The target is a WG repeat-containing protein from Methylobacteriaceae. Its binding site combines strands, loops and a short helical stretch, drawn largely from the two ends of the chain.

Target sequence: MSREIVRDRAGRVLGWYEDNGISGRINARDASGRWIGFYDKKLNETRDPGGRLLAKGNVLPSLIFRP

Starting nanobody: QVQLQESGGGLVQPGSSLRLSCAASGFTFSEYDMHWVRQAPGKGPEWVSSIDDKGDITNYATSVKGRFSISRDNPSKTLYLQMNSLRPEDSAVYYCARDGPILTYSDSDGRNYRGQGTQVTVSS

Structure prediction before any mutation:
Amino acid sequence: MSREIVRDRAGRVLGWYEDNGISGRINARDASGRWIGFYDKKLNETRDPGGRLLAKGNVLPSLIFRP
Amino acid sequence: QVQLQESGGGLVQPGSSLRLSCAASGFTFSEYDMHWVRQAPGKGPEWVSSIDDKGDITNYATSVKGRFSISRDNPSKTLYLQMNSLRPEDSAVYYCARDGPILTYSDSDGRNYRGQGTQVTVSS
């Protein structure tokens, strides 16, 4: 499992990505640890936790970097 | 070591255009999806746009769709953002960022996956 923490300029955790190296997915979690979506590397698709297609391509940053 | 250097920002009037560039080094640029992120004073960072490694698939935040165009030139290791019909609410520091499980805010540990940014100011 690799984890990549996303922080703002003040060092506050905004969320993180997780990759277990097995599923072919990168999971995104918010700062509280809630699963907010995933990117499927094989299909090149970003989906929400319910599996709904959000976009072709990797837009996981759109789930973490929000206005 | 990963380095990203943004340029092309400036002070412009509403309705103007600007083209931002991001020069990349220290990694195989053509293997990575790339993003633009912006941050206005007193606000959290906002994702603006993404482009896949081949340049075939692009995505935009609703607030910029139809006005901004992301592109890349893999031989020159350069990412671009064409910004048209600029508005005062587009004023921000713009950063390019590398994608994937290593997409992170830069810190002093040398895990810098975004540059210093380029300031865009749109005002009358």

Numbering is sequential along each chain, not an antibody scheme. Initially, binder framework residues Val37, Pro45 and Trp47 gather around target Phe65, and binder Tyr95 hydrogen-bonds to target Arg9. All structures and outcomes are computed, with no laboratory measurement.

## Candidate 1: Tyr105→Gln

The binder with Tyr105→Gln in CDR3 is predicted to bind about as avidly as the running best, the starting design. Tyrosine only grazes target Arg7 and glutamine makes no lasting contact, so little seems at stake. The substitution is not kept.

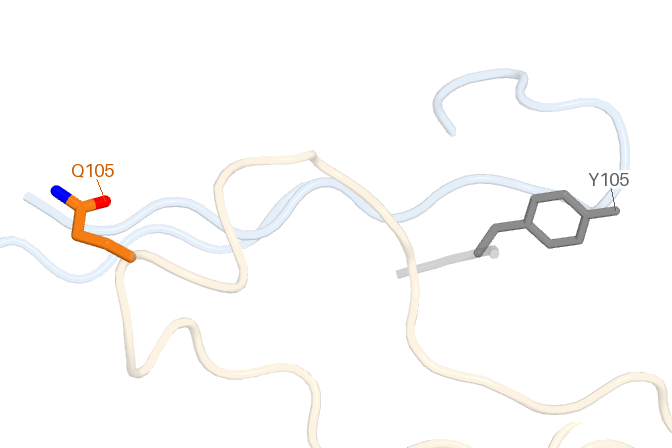
Tyr105→Gln, with the old side chain gray and the new orange; target residues, otherwise blue, are too distant to appear. These views use one predicted model apiece and draw its polar contacts as dashes; the text follows the consensus of the predictions, so the two can differ.

## Candidate 2: Ile102→Gly, Arg111→Met

Consider Ile102→Gly with Arg111→Met in CDR3, which is predicted to improve binding greatly. Position 102 trades a glancing contact with target Glu4 for others with Asp19 and Ile26. Arg111 has no steady partner, whereas methionine rests against target Phe65, a plausible hydrophobic match. The pose shifts, and binder Tyr113 engages target Asp8 and Arg9. Neither substitution can be credited alone, and both carry forward.

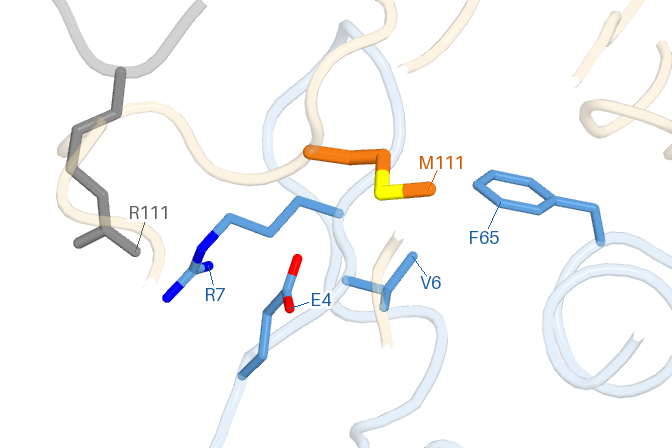
Arg111→Met with target Glu4, Val6, Arg7 and Phe65.

## Candidate 3: Asn59→Gln, Met111→Asp

For Asn59→Gln in CDR2 with Met111→Asp, the computed binding outlook is strongly negative. In the running best, Asn59 hydrogen-bonds to the target Lys56 backbone and lies against Val59, while Met111 covers target Phe65. The variant cannot be placed reliably and is dropped; the longer amide, the charge beside an aromatic ring, or both may be responsible.

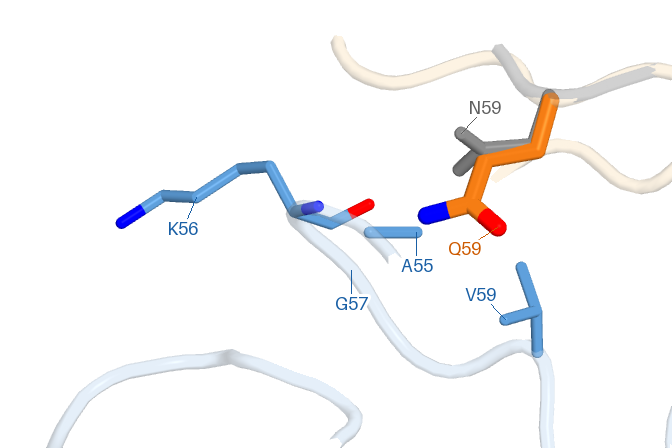
Asn59→Gln overlaid on the earlier pose, with target Lys56 and Val59.

## Candidate 4: Asn59→Met

Introducing Asn59→Met alone sharply decreases predicted affinity, and no dependable pose emerges. Methionine's side chain cannot donate a hydrogen bond to the target Lys56 backbone, suggesting that the short amide matters. Asn59 stays.

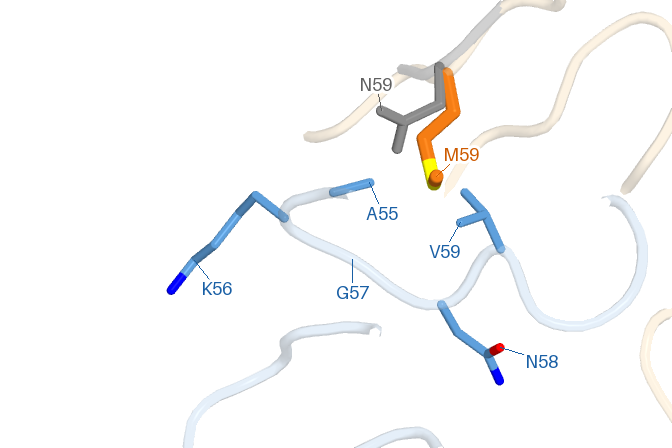
Asn59→Met overlaid on the earlier pose, with target Ala55 through Val59.

## Candidate 5: Ser50→Thr

The Ser50→Thr variant in CDR2 is modelled as a far worse binder than the running best. Serine lightly brushes target Asn58 and Val59. An added methyl group might crowd this spot, but the variant's placement is too uncertain to tell. Ser50 stays.

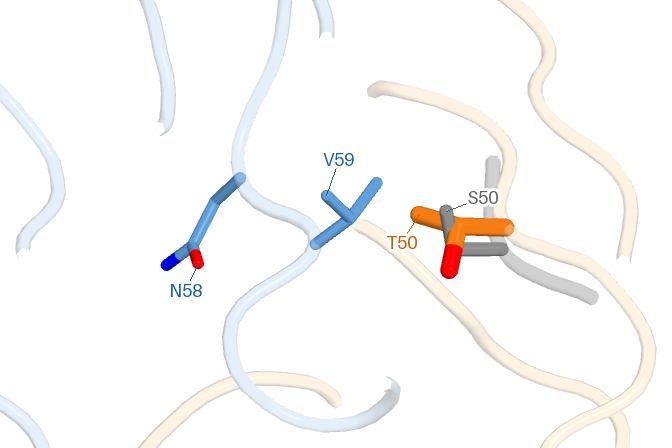
Ser50→Thr with target Asn58 and Val59.

## Candidate 6: Pro101→Asn

Set against the running best, Pro101→Asn in CDR3 outperforms it in the prediction and carries forward. Proline sits against target Tyr17, Ile26, Asn58 and Leu60, while asparagine holds no stable contact. The contacts do not explain the gain, although removing proline's backbone constraint may let the loop settle differently.

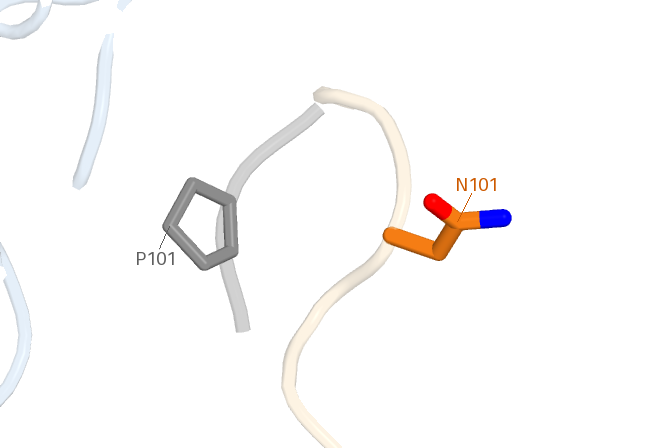
Pro101→Asn, with no target residue near enough to draw.

## Candidate 7: Asn112→Gly

The binder with Asn112→Gly in CDR3 is expected to bind less avidly than the running best and is set aside. Neither residue contacts the target consistently, so the cause is unclear. Glycine may loosen the backbone between binder Met111 and Tyr113.

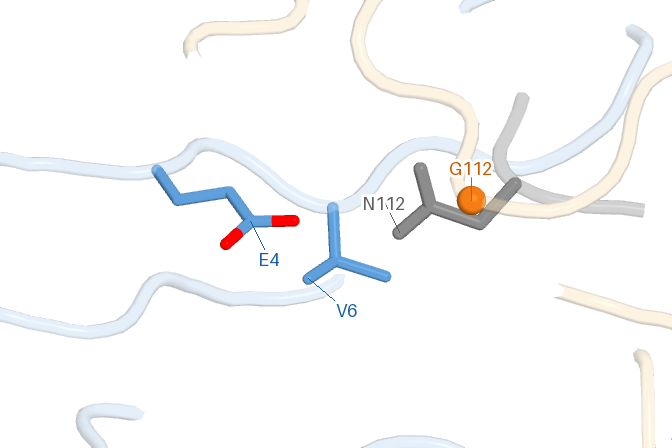
Asn112→Gly with target Glu4 and Val6.

## Candidate 8: Gly100→Tyr

Consider Gly100→Tyr in CDR3, which is predicted to worsen binding. Glycine scarcely reaches target Glu4, whereas tyrosine presses against Glu4 and Ile26. The added contact brings no net benefit, perhaps because the loop needs glycine's small size or flexibility. Gly100 stays.

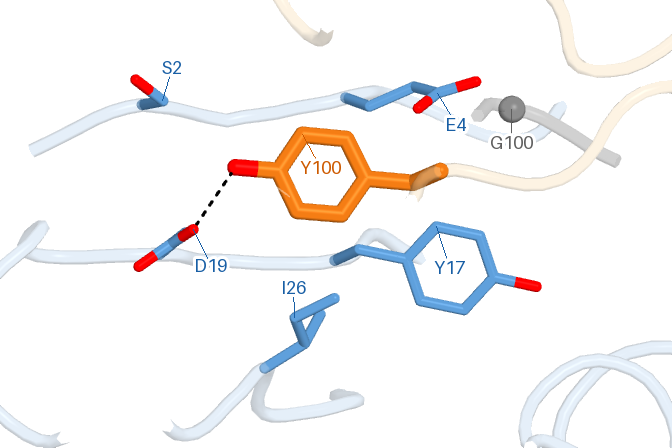
Gly100→Tyr with target Glu4, Tyr17 and Ile26.

## Candidate 9: Gly100→Asp, Gly110→Glu

For Gly100→Asp with Gly110→Glu in CDR3, the predicted outlook is strongly negative. Neither acid finds a steady partner, and binder Tyr113 loses its hold on target Arg9 and Phe65. Binder Arg114 also approaches the like-charged target Arg9. Added charge or lost flexibility at either position could displace the loop, and the pair is dropped.

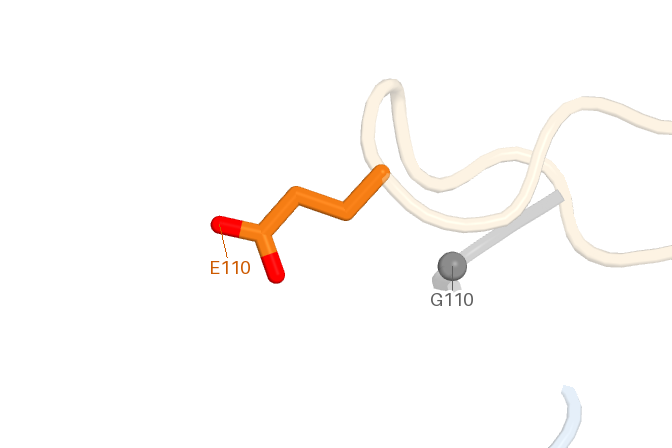
Gly110→Glu, with no target residue within drawing range.

## Candidate 10: Tyr113→Asp

Introducing Tyr113→Asp into CDR3 greatly decreases computed affinity. Tyrosine lies against target Arg9 and Phe65, and its backbone hydrogen-bonds to Arg9. Aspartate keeps none of this despite a charge complementary to arginine, suggesting that the ring is what suits this surface. Tyr113 stays.

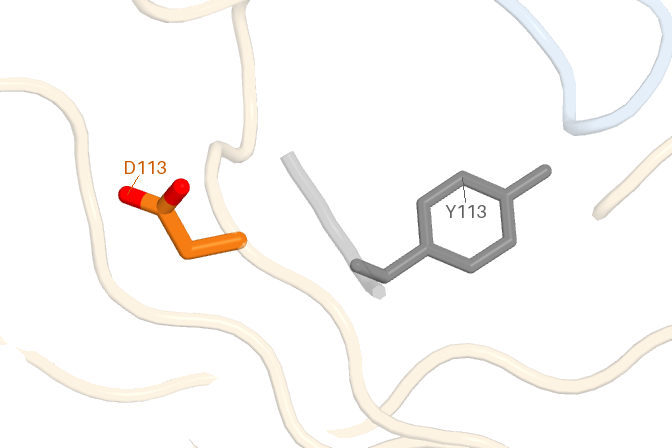
Tyr113→Asp, with no target residue close enough to show.

## Candidate 11: Gly102→Ser

In the prediction, the Gly102→Ser variant looks like a worse binder than the running best. Neither residue has a persistent target contact, yet binder Tyr113 loses its backbone hydrogen bond to target Arg9. An indirect effect on loop shape is plausible, and Gly102 stays.

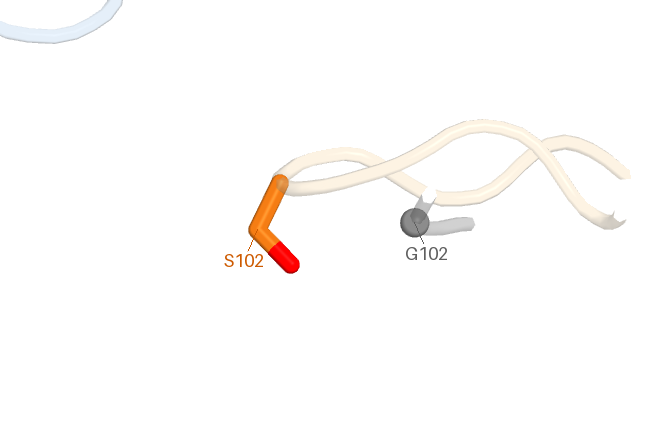
Gly102→Ser, with the target too distant to draw.

## Candidate 12: Asp53→Gly

Compared with the running best, Asp53→Gly in CDR2 is predicted to outperform it and carries forward. Position 53 has no steady target contact before or after. Instead, binder Ser108 and Gly110 gain backbone-to-backbone hydrogen bonds with Ile5 in a target strand, and binder Met111 reaches target Val6. How the substitution promotes these CDR3 contacts is unclear.

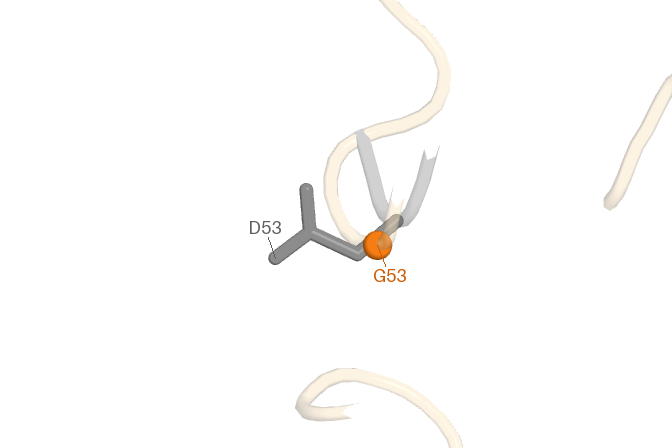
Asp53→Gly, with no target residue near enough to appear.

## Candidate 13: Tyr113→Asn

The binder with Tyr113→Asn is expected to bind far less avidly than the running best. Tyrosine now hydrogen-bonds to the target Arg7 backbone and contacts Asp8, Arg9 and Phe65; asparagine sustains none of these. The bonds to target Ile5 also disappear, as does binder Tyr95's bond to Arg9. As with aspartate, a small polar group seems unable to replace the ring, so Tyr113 stays.

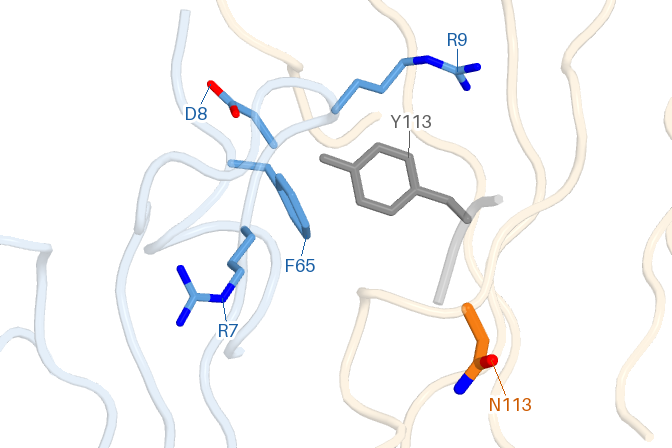
Tyr113→Asn with target Arg7, Asp8, Arg9 and Phe65.

## Candidate 14: Asp99→Lys, Gly110→Ser

Consider Asp99→Lys with Gly110→Ser in CDR3, which is predicted to worsen binding severely. Asp99 only skims target Tyr17 and Pro61, while lysine forms a salt bridge with target Glu4. However, the backbone pairing with target Ile5 is lost, along with binder Met111's contact with Val6 and Tyr113's bond to Arg7. These losses apparently outweigh the salt bridge. Either substitution could cause them, and neither is kept.

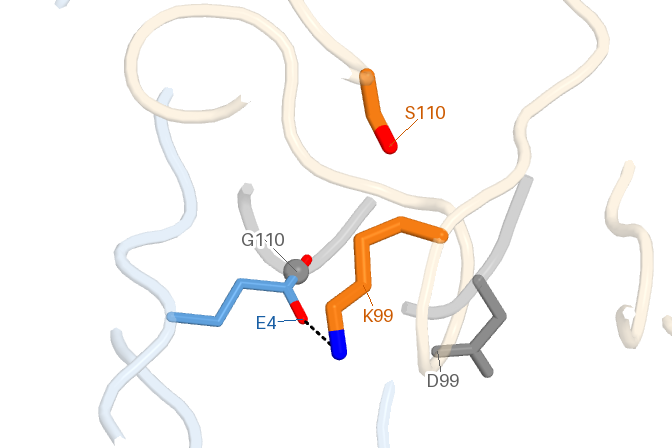
Asp99→Lys and Gly110→Ser with target Glu4.

## Candidate 15: Ser50→Gly, Asn59→Tyr

For Ser50→Gly with Asn59→Tyr, the modelled outlook is strongly negative, and the pair is dropped. Both original residues border target Val59, and the variant yields no trustworthy pose. Losing the hydrogen bond to target Lys56 would fit the other results at position 59, but the two effects cannot be separated.

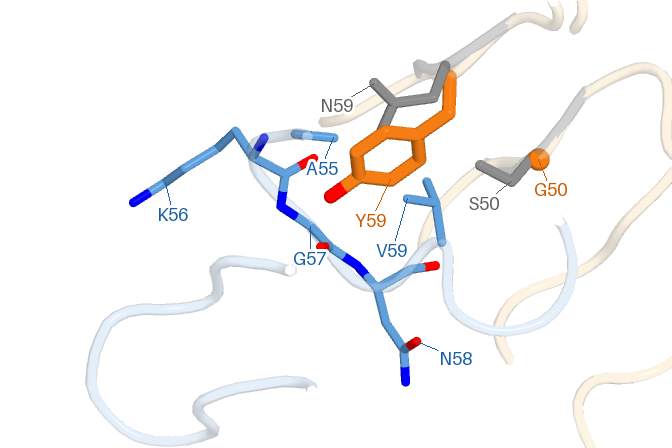
Ser50→Gly and Asn59→Tyr overlaid on the earlier pose, with target Ala55 through Val59.

## Candidate 16: Met111→Phe

Set against the running best, Met111→Phe is predicted to underperform by a wide margin. Methionine nestles among target Val6, Pro61 and Phe65, whereas phenylalanine finds no stable contact. The bonds to target Ile5 and binder Tyr95's bond to Arg9 also vanish. A flexible chain probably fits where a rigid ring cannot, and Met111 stays.

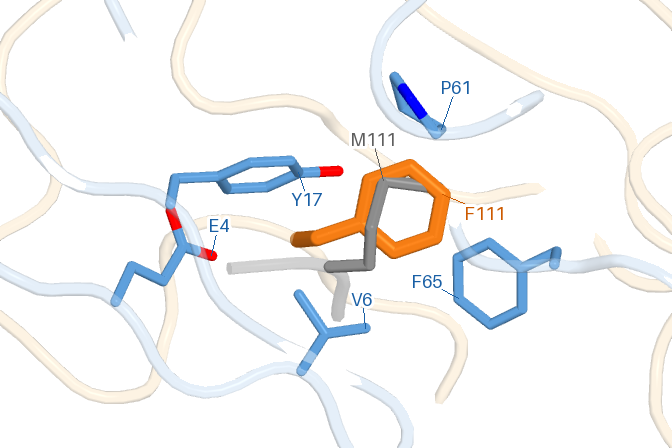
Met111→Phe with target Val6, Pro61 and Phe65.

## Overall best design

The best design carries Asp53→Gly, Pro101→Asn, Ile102→Gly and Arg111→Met. It is predicted to bind far better than the start, with a confidently modelled interface.

Final sequence: QVQLQESGGGLVQPGSSLRLSCAASGFTFSEYDMHWVRQAPGKGPEWVSSIDGKGDITNYATSVKGRFSISRDNPSKTLYLQMNSLRPEDSAVYYCARDGNGLTYSDSDGMNYRGQGTQVTVSS

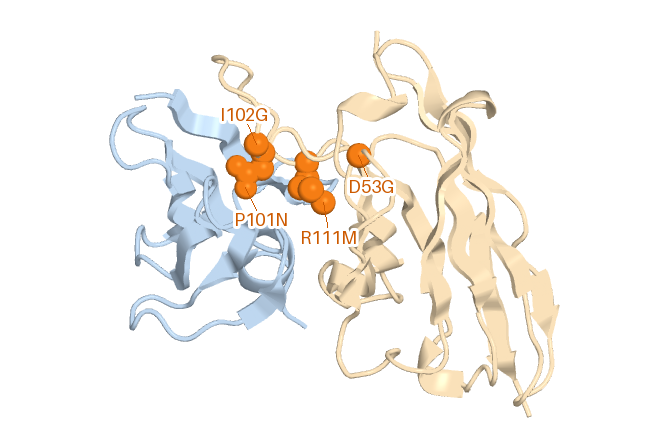
The final complex, with the target pale blue, the binder pale orange and the substituted side chains as orange spheres.

## What the predictions favor

The predictions favor hydrophobic cover for target Phe65, supplied by binder Val37, Pro45, Trp47 and a flexible Met111. An aromatic Tyr113 links this patch to target Arg9, which binder Tyr95 also hydrogen-bonds. Two regions of target backbone provide further anchors: Lys56 for the short amide of binder Asn59, and Ile5 for the backbones of binder Ser108 and Gly110.

Elsewhere in the binder, the predictions prefer Ser50, asparagine at 101 and 112, and glycine at 53, 100 and 102, despite little direct contact. They disfavor replacing Asn59, placing a small polar residue at 113, or putting a bulky ring at 100 or 111. Extra packing or a new salt bridge is no guarantee of improvement, especially if the existing CDR3 contacts are disturbed.